Client: A tryptophan sits in a strand of this site, with tyrosines and loops around it. The target is the SMI1/KNR4 family protein SUKH-1 from Hymenobacter, possibly just one domain of it.

Target sequence: MIPSNNSLAASIMELRQFWQRQAIACPPADLAYVRQVAATNSVVLPPDFELLYSTVSGPPQLYPNYMDENGFSLLPVEALRTENKAVLVRTSHSAIQGQAAITEFVDYLHRSWVYGFIADADGSGYRIGIMPTKQVFKVLTTSLAEFLAWYVADADVLYDYEEPV

Starting minibinder: MKKKEKKEAQKELEKYIEEAEELIEKVSEKDPDFDAIEIDKSFKELIDYLKYLAKKVSAEKAIKLVKRFIKRYKKLLE

Backbone model:
């Protein structure tokens, strides 16, 4: 659950500070440029992700060859691709097999697994999940602010990708 | 004191790196879609980063990451 004082802007600033302490450059990008690249690549980029990428455009030092100290590599906006995949979309309460339009945006430990999002049909909401295989999307949160806080804290929830027994 | 702890942590990291190297070879033999040349190149970059991380941040952090790598790739052999 997201406390009212964990705004997306605050979580993005914590992410910038996290990278800055590691001497990882994280320049901003023009919002118009972010939107143009997403449109060119047919990526539906929810407003929260537009704010992320316009504030930190994806450190050029990380993807695809390097990672930050927690093992993550944020894909730059130019590398985002939305692909329709036949996946099992799993939550704590459901598992639904079907086609989903998934955008991968965080790589972990040189392609050991990825994190992605599924944008809602109206383009404003989304689900963020871990993909331990190409056939499974386990929903972790519907809040980019919460996901980024976990990212910086190296929270255990990011690594709980195994299926329930 | 600190010298002894740092040497011990560095030796432990090297042990896990060797385990990870052996594991990658085993996974590449089992999975015909596994590109051993690309993974070997990517793994060398990971190793360089883990050594950098151990020096600049902590050997404990680097050990944590390589253990996650090992856990993932052991699952692939089952």
């Amino acid at each position: 659950m997201i406390p009212s004082n964990n705004s997306l802007a605050a979580s993005i600033m914590e992410l910038r500070q996290f990278w800055q302490r590691q001497a990882i450059a994280c320049p901003p990008a023009d919002l118009a440029y972010v939107r143009q690249v997403a449109a060119t690549n047919s990526v539906v980029l929810p407003p929260d992700f537009e704010l992320l990428y316009s504030t930190v455009s994806g450190p050029p030092q990380l993807y695809p060859n390097y990672m930050d100290e927690n093992g993550f590599s944020l894909l730059p906006v130019e590398a985002l691709r939305t692909e329709n995949k036949a996946v099992l979309v799993r939550t704590s309460h459901s598992a639904i097999q079907g086609q989903a339009a998934i955008t991968e945006f965080v790589d972990y430990l040189h392609r050991s697994w990825v994190y992605g999002f599924i944008a809602d049909a109206d383009g404003s909401g989304y689900r963020i999940g871990i993909m331990p295989t190409k056939q499974v999307f386990k929903v972790l949160t519907t809040s980019l602010a919460e996901f980024l806080a976990w990212y910086v804290a190296d929270a255990d929830v990011l690594y709980d990708y195994e299926e329930p027994v | 004191m600190k010298k002894k702890e740092k040497k011990e942590a560095q030796k432990e990291l090297e042990k896990y790196i060797e385990e990870a190297e052996e594991l990658i070879e085993k996974v590449s033999e089992k999975d015909p879609d596994f590109d051993a040349i690309e993974i070997d190149k990517s793994f060398k970059e990971l190793i360089d980063y883990l050594k950098y991380l151990a020096k600049k941040v902590s050997a404990e952090k680097a050990i944590k990451l390589v253990k996650r790598f090992i856990k993932r790739y052991k699952k692939l052999l089952e």

How do they meet?

Consultant: The binder's second helix lies against target M67, E69, H110 and R111. Its third helix reaches target N70, Y108, L109, D154 and that tryptophan, W113. All structures and binding effects here are computational estimates that experiments would have to confirm.

Client: The first candidate is E29K, in the binder's first helix, where the glutamate has no stable contact with the target. What happens?

Consultant: Computed binding is essentially unchanged, so the starting sequence remains the working design. The lysine makes no lasting contact either. A few second-helix contacts drop out, including the salt bridge to target R111, at no apparent cost.

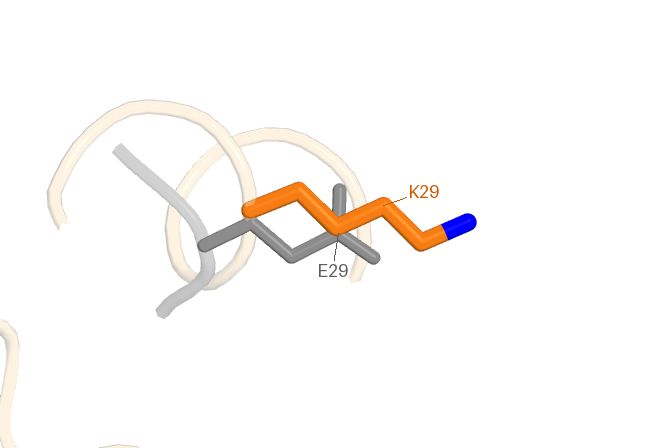
Binder mutation E29K, with the old side chain gray and the new one orange; target residues, blue in these close-ups, are too distant to appear. Only one of the repeated predictions is pictured each time, with dashes for its possible hydrogen bonds; only those that persist from model to model count as bonds in the text.

Client: What about L53N with L65V? Binder L53, in the second helix, rests on target E69, and L65, in the third, on target N70 and L109.

Consultant: The pair is predicted to diminish binding sharply, and no reliable binding arrangement emerges. One leucine becomes polar and the other shorter, which probably weakens the packing of both helices, though their effects can't be separated.

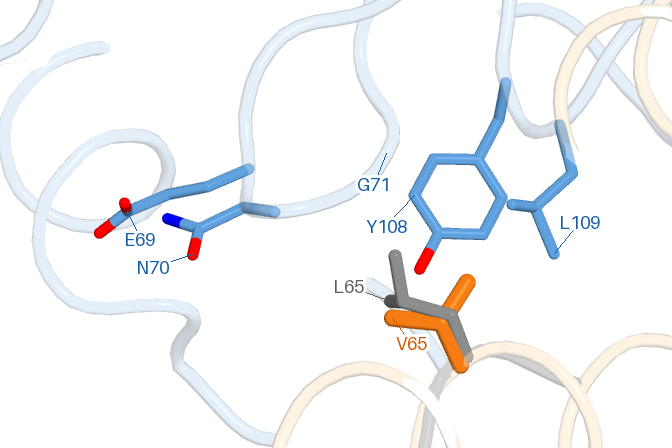
L65V overlaid on the earlier design's pose, near target N70, G71 and L109.

Client: Next, K61Y and R72Q in the third helix. Binder K61 hydrogen-bonds to target N70, while R72 bonds to the backbone of target S112 and P132 and lies against W113 and P132.

Consultant: That is a large predicted loss, again without a trustworthy placement. Tyrosine may fit poorly beside target N70, or glutamine may cover too little of W113. Both also remove a positive charge.

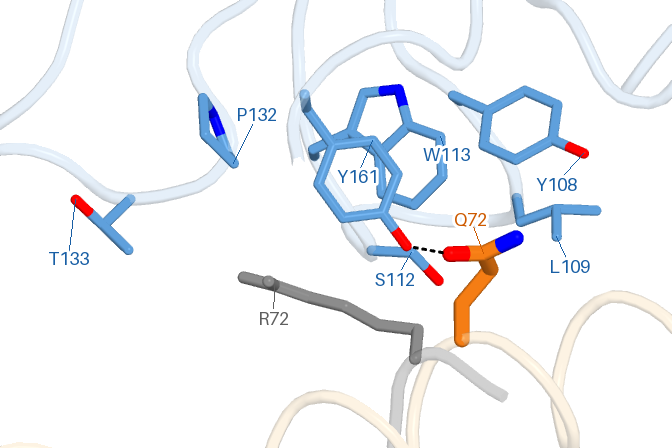
R72Q beside target S112, W113 and P132.

Client: And L53R alone, replacing the binder leucine that leans on target E69?

Consultant: It scores below the working design. Although arginine could pair with a glutamate, here it only grazes target Q22, and the second helix loses packing against target N65 and H110. The leucine's snug contact seems more useful than an unpaired charge.

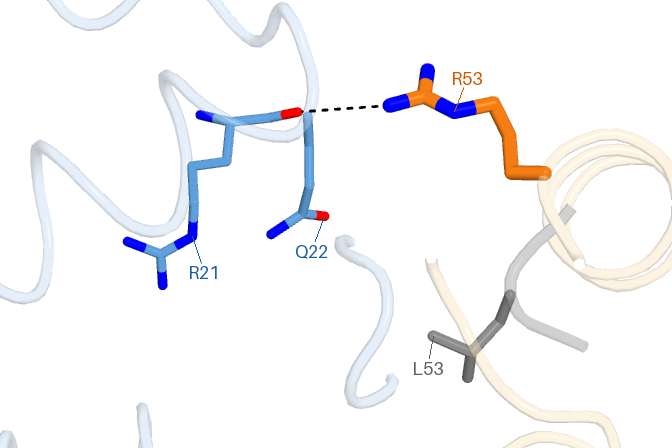
L53R near target R21 and Q22, with the old binder overlaid on the new pose.

Client: Suppose we combine S42N and K75F. Binder S42, in the second helix, hydrogen-bonds to target H110, and K75, late in the third, has no consistent partner.

Consultant: Computed binding goes up, and this becomes the working design. Binder N42 rests against target H110, and binder E45 now hydrogen-bonds to that histidine. Binder F75 reaches target Y161 and E162. Its ring plausibly adds buried surface, but either mutation could contribute.

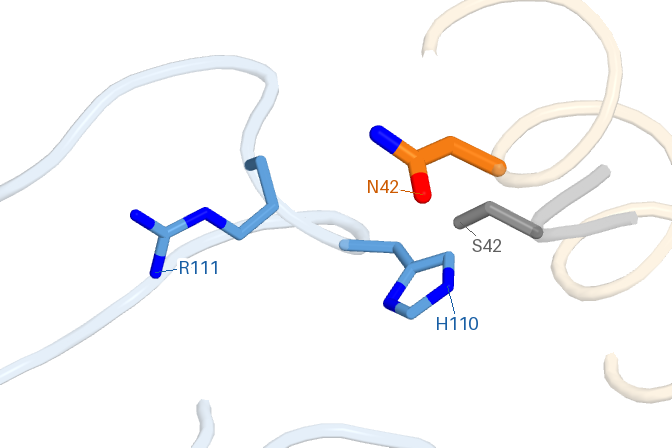
S42N next to target H110 and R111.

Client: What does R72F do? The binder's arginine has those backbone bonds to target S112 and P132, plus its packing on W113 and P132.

Consultant: It is predicted to boost binding, and it is carried forward. Binder F72 nestles against target S112, W113, P132 and Y161, and its backbone hydrogen-bonds to Y161. Binder Y73 also engages target S112. A flat, nonpolar ring probably suits the tryptophan, proline and tyrosine well enough to outweigh the arginine's lost bonds.

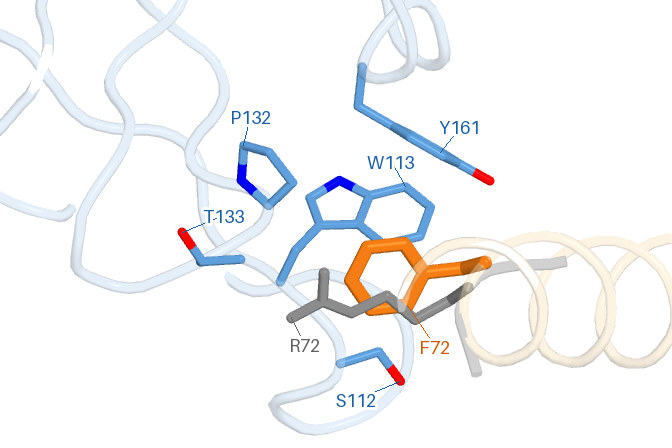
R72F among target S112, W113, P132 and Y161.

Client: Then L46Y, in the binder's second helix, where the leucine touches target M67?

Consultant: Computed binding goes down, so the leucine stays. The tyrosine touches target M67, L109 and H110, and these wider contacts don't explain the drop. Crowding or an awkwardly buried hydroxyl are possibilities.

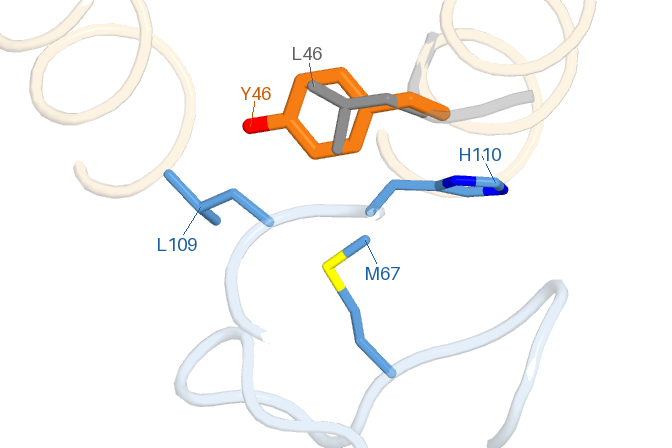
L46Y with target M67, L109 and H110.

Client: How about L65F with F72L? Binder L65 sits on target N70 and L109, and F72 on target S112, W113, P132 and Y161.

Consultant: This candidate scores below the working design. Binder F65 adds target G71, while L72 lets go of target S112. The second helix also loses contacts with target M67 and H110. The bulk at 65 may shift the binder, or leucine may fill the space at 72 less well.

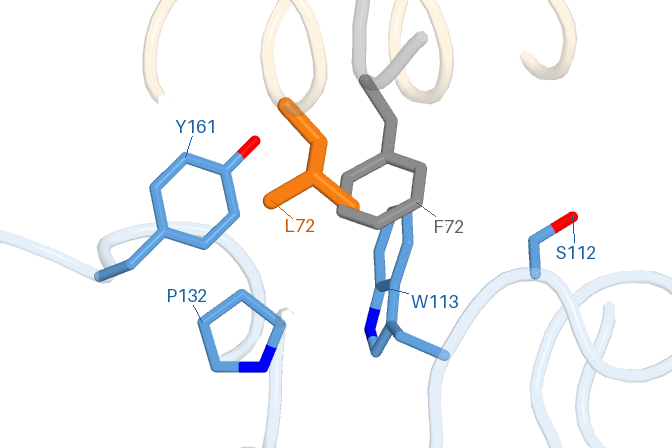
F72L against target S112, W113, P132 and Y161.

Client: Now Y49D with L53R, both in the second helix. Binder Y49 lies on target M67 and hydrogen-bonds to the backbone of M67 and D68; L53 touches target E69.

Consultant: Predicted binding holds level, and neither is adopted. Binder D49 touches target Y66, M67 and H110, bonding to H110 and the M67 backbone. Binder R53 bonds to that backbone too, and binder L50 settles onto M67. Since L53R alone was a predicted loss, replacing the tyrosine may compensate for it.

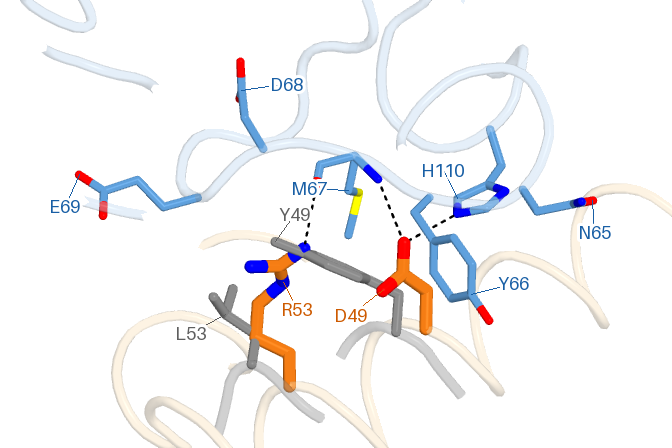
Y49D and L53R along target Y66, M67, D68 and H110.

Client: What of Y73V? This third-helix tyrosine of the binder touches target S112 and hydrogen-bonds to it.

Consultant: Computed binding hardly moves, so the working design stands. The valine has no persistent target contact, but binder F69 now meets target S112. The tyrosine's bond appears dispensable, perhaps because this neighbor covers the serine.

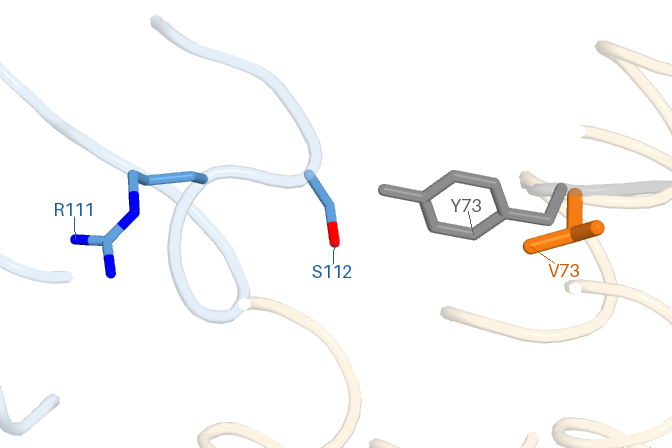
Y73V near target R111 and S112.

Client: Consider R68M with F72V. Binder R68, in the third helix, lies against target Y108 and Y159, hydrogen-bonds to both, and forms a salt bridge with D154. Binder F72 occupies the patch around target W113.

Consultant: Computed binding falls steeply. Binder M68 touches target Y108, W113 and Y159 but makes none of the polar bonds, and V72 keeps only W113. Both losses probably matter, in unknown proportions.

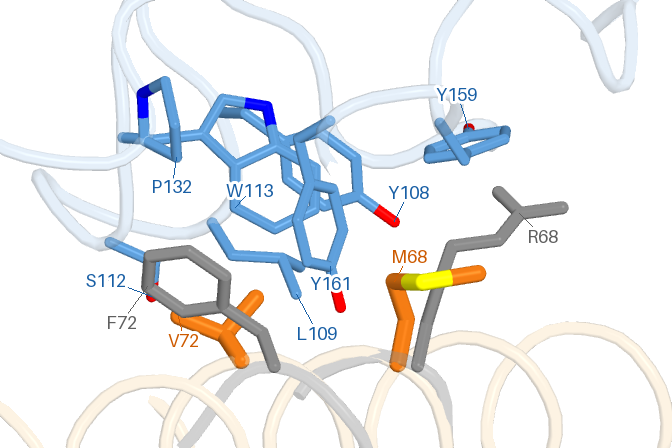
R68M and F72V amid target Y108, W113, P132, Y159 and Y161.

Client: And R68W by itself, replacing the binder arginine held by target Y108, Y159 and D154?

Consultant: A large predicted loss. The tryptophan lies against target Y108, Y159 and Y161, but the salt bridge and hydrogen bonds vanish, as does binder F72's backbone bond to Y161. Packing alone seems insufficient here: arginine can lie along the rings while also bonding to the tyrosines and the aspartate.

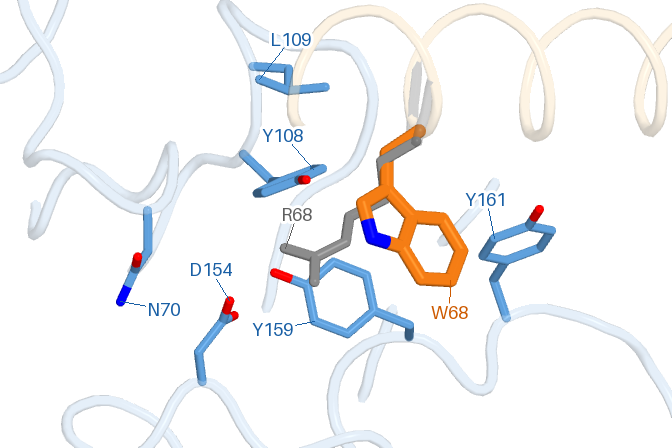
R68W surrounded by target Y108, D154, Y159 and Y161.

Client: What follows from K56N with F75K? Binder K56, in the second helix, hydrogen-bonds to the backbone of target Q22, and F75 rests on target Y161 and E162.

Consultant: Together they are predicted to diminish binding. Neither new residue keeps hold of the target. That fits a useful role for the ring at 75, though the lost bond to target Q22 could also count.

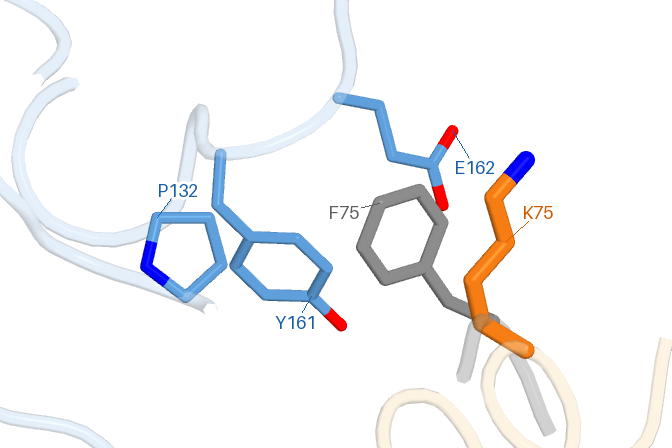
F75K near target P132, Y161 and E162.

Client: Take K61S and L65S. Binder K61 touches target E69 and hydrogen-bonds to N70, while L65 lies on target N70 and L109.

Consultant: That scores far below the working design. Binder S61 only brushes target E69, S65 retains just L109, and binder R68 loses target Y108. The serines are probably too short to support this stretch of helix against the target.

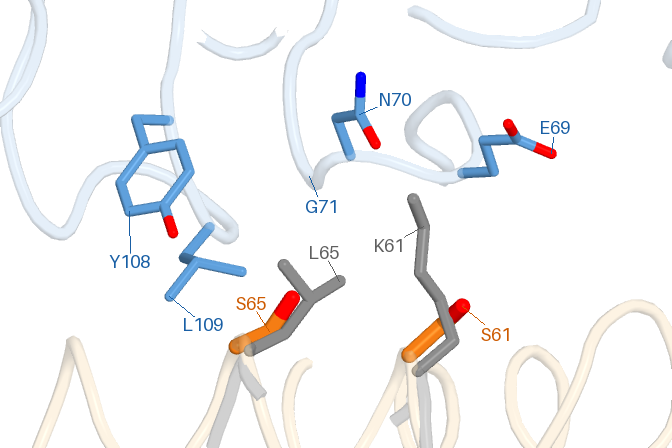
K61S and L65S facing target E69, N70 and L109.

Client: What if the mutation is K61R, at the same binder lysine beside target E69 and N70?

Consultant: There is no appreciable predicted change, and lysine is retained. The arginine keeps the bond to target N70 and adds a salt bridge to D154. That aspartate already pairs with binder R68, which may leave little to gain.

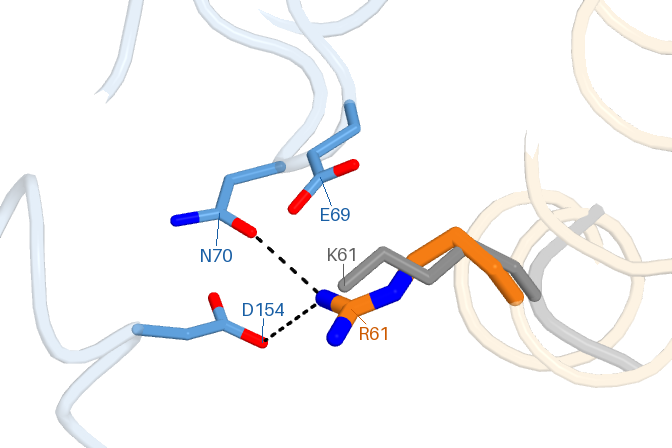
K61R with target E69, N70 and D154.

Client: How do Y49L and E78R fare? Binder Y49 has its packing on target M67 and its backbone bonds to M67 and D68. E78, at the binder's tip, has no regular contact.

Consultant: They give a predicted gain and both enter the working design. Binder L49 fits against target Y66, M67 and H110, and binder L50 joins it on M67, while binder Y73 releases target S112. R78 stays free of the target. Closer nonpolar packing around the methionine is the likelier cause, but the altered charge at the tip could contribute.

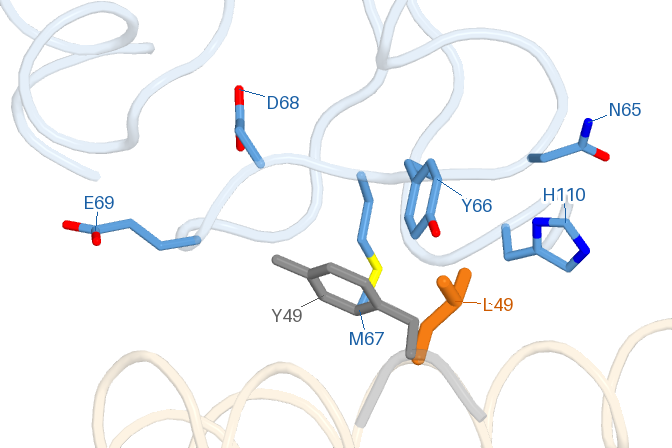
Y49L beside target Y66, M67 and H110.

Client: What about E22A and D48A, in the binder's first and second helices? Neither acid holds on to the target.

Consultant: The candidate scores about level with the working design and isn't kept. The alanines make no stable contacts either, consistent with both positions lying outside the interface.

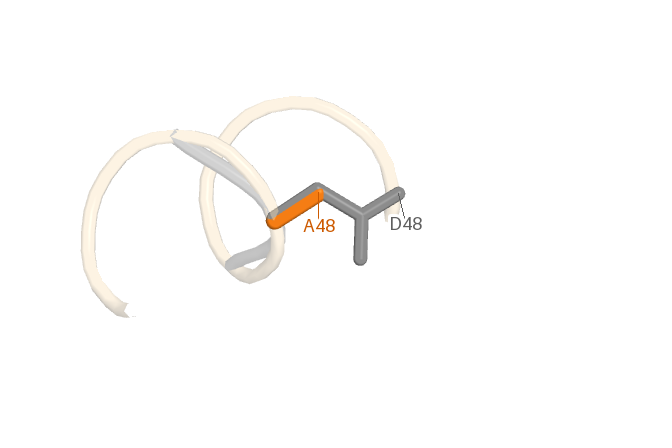
D48A, with no target residue near enough to be drawn.

Client: And I37A with L53R? Binder I37, early in the second helix, has no lasting target contact, and L53 still leans on target E69.

Consultant: Computed binding goes down. Binder A37 remains out of contact. Binder R53 touches target Y66, D68 and E69 and hydrogen-bonds to Y66 and the M67 backbone, so its contacts don't account for the decline. The arginine may gain too little to replace the leucine, or losing the isoleucine may loosen the binder's own fold.

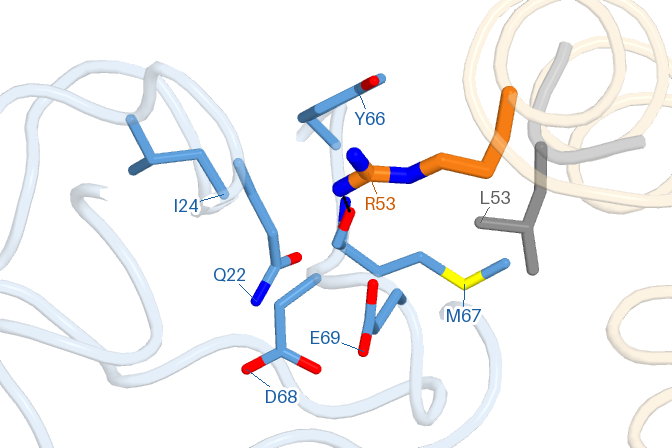
L53R among target Y66, M67, D68 and E69.

Client: Which design comes out best overall?

Consultant: The one carrying S42N, Y49L, R72F, K75F and E78R. Its predicted binding is far above the start, and its interface is modelled with confidence.

Final sequence: MKKKEKKEAQKELEKYIEEAEELIEKVSEKDPDFDAIEIDKNFKELIDLLKYLAKKVSAEKAIKLVKRFIKFYKFLLR

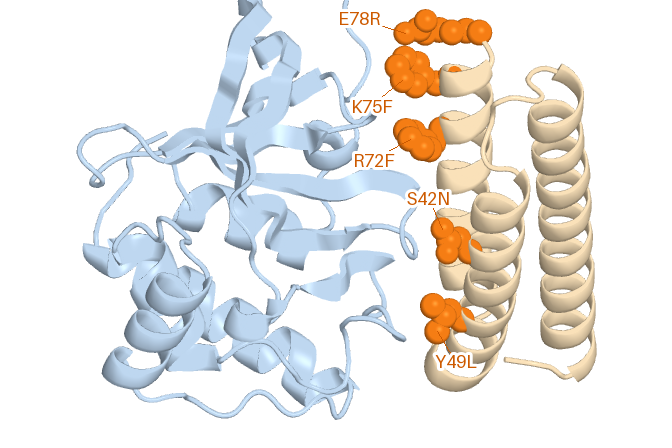
The final complex, with the target pale blue, the binder pale orange and side chains that differ from the start as orange spheres.

Client: So what does this target want from a binder?

Consultant: On the binder's third helix, the predictions favor arginine at 68, bonding to target Y108, Y159 and D154, and phenylalanine at 72, against target W113, P132 and Y161. With less direct evidence, they favor another ring at 75 by target Y161, leucine at 65 over target L109, and lysine or arginine at 61 to reach target N70.

On the second helix, they favor leucines at 46, 49 and 53 along the target's loop from Y66 to E69, with binder E45 bonding to target H110. Binder positions 22, 29, 48 and 73 look tolerant.

They argue against tyrosine at binder position 46, arginine at 53 and a purely packing side chain at 68. Shrinking 61, 65 or 72 also looks risky, though that evidence comes from paired mutations.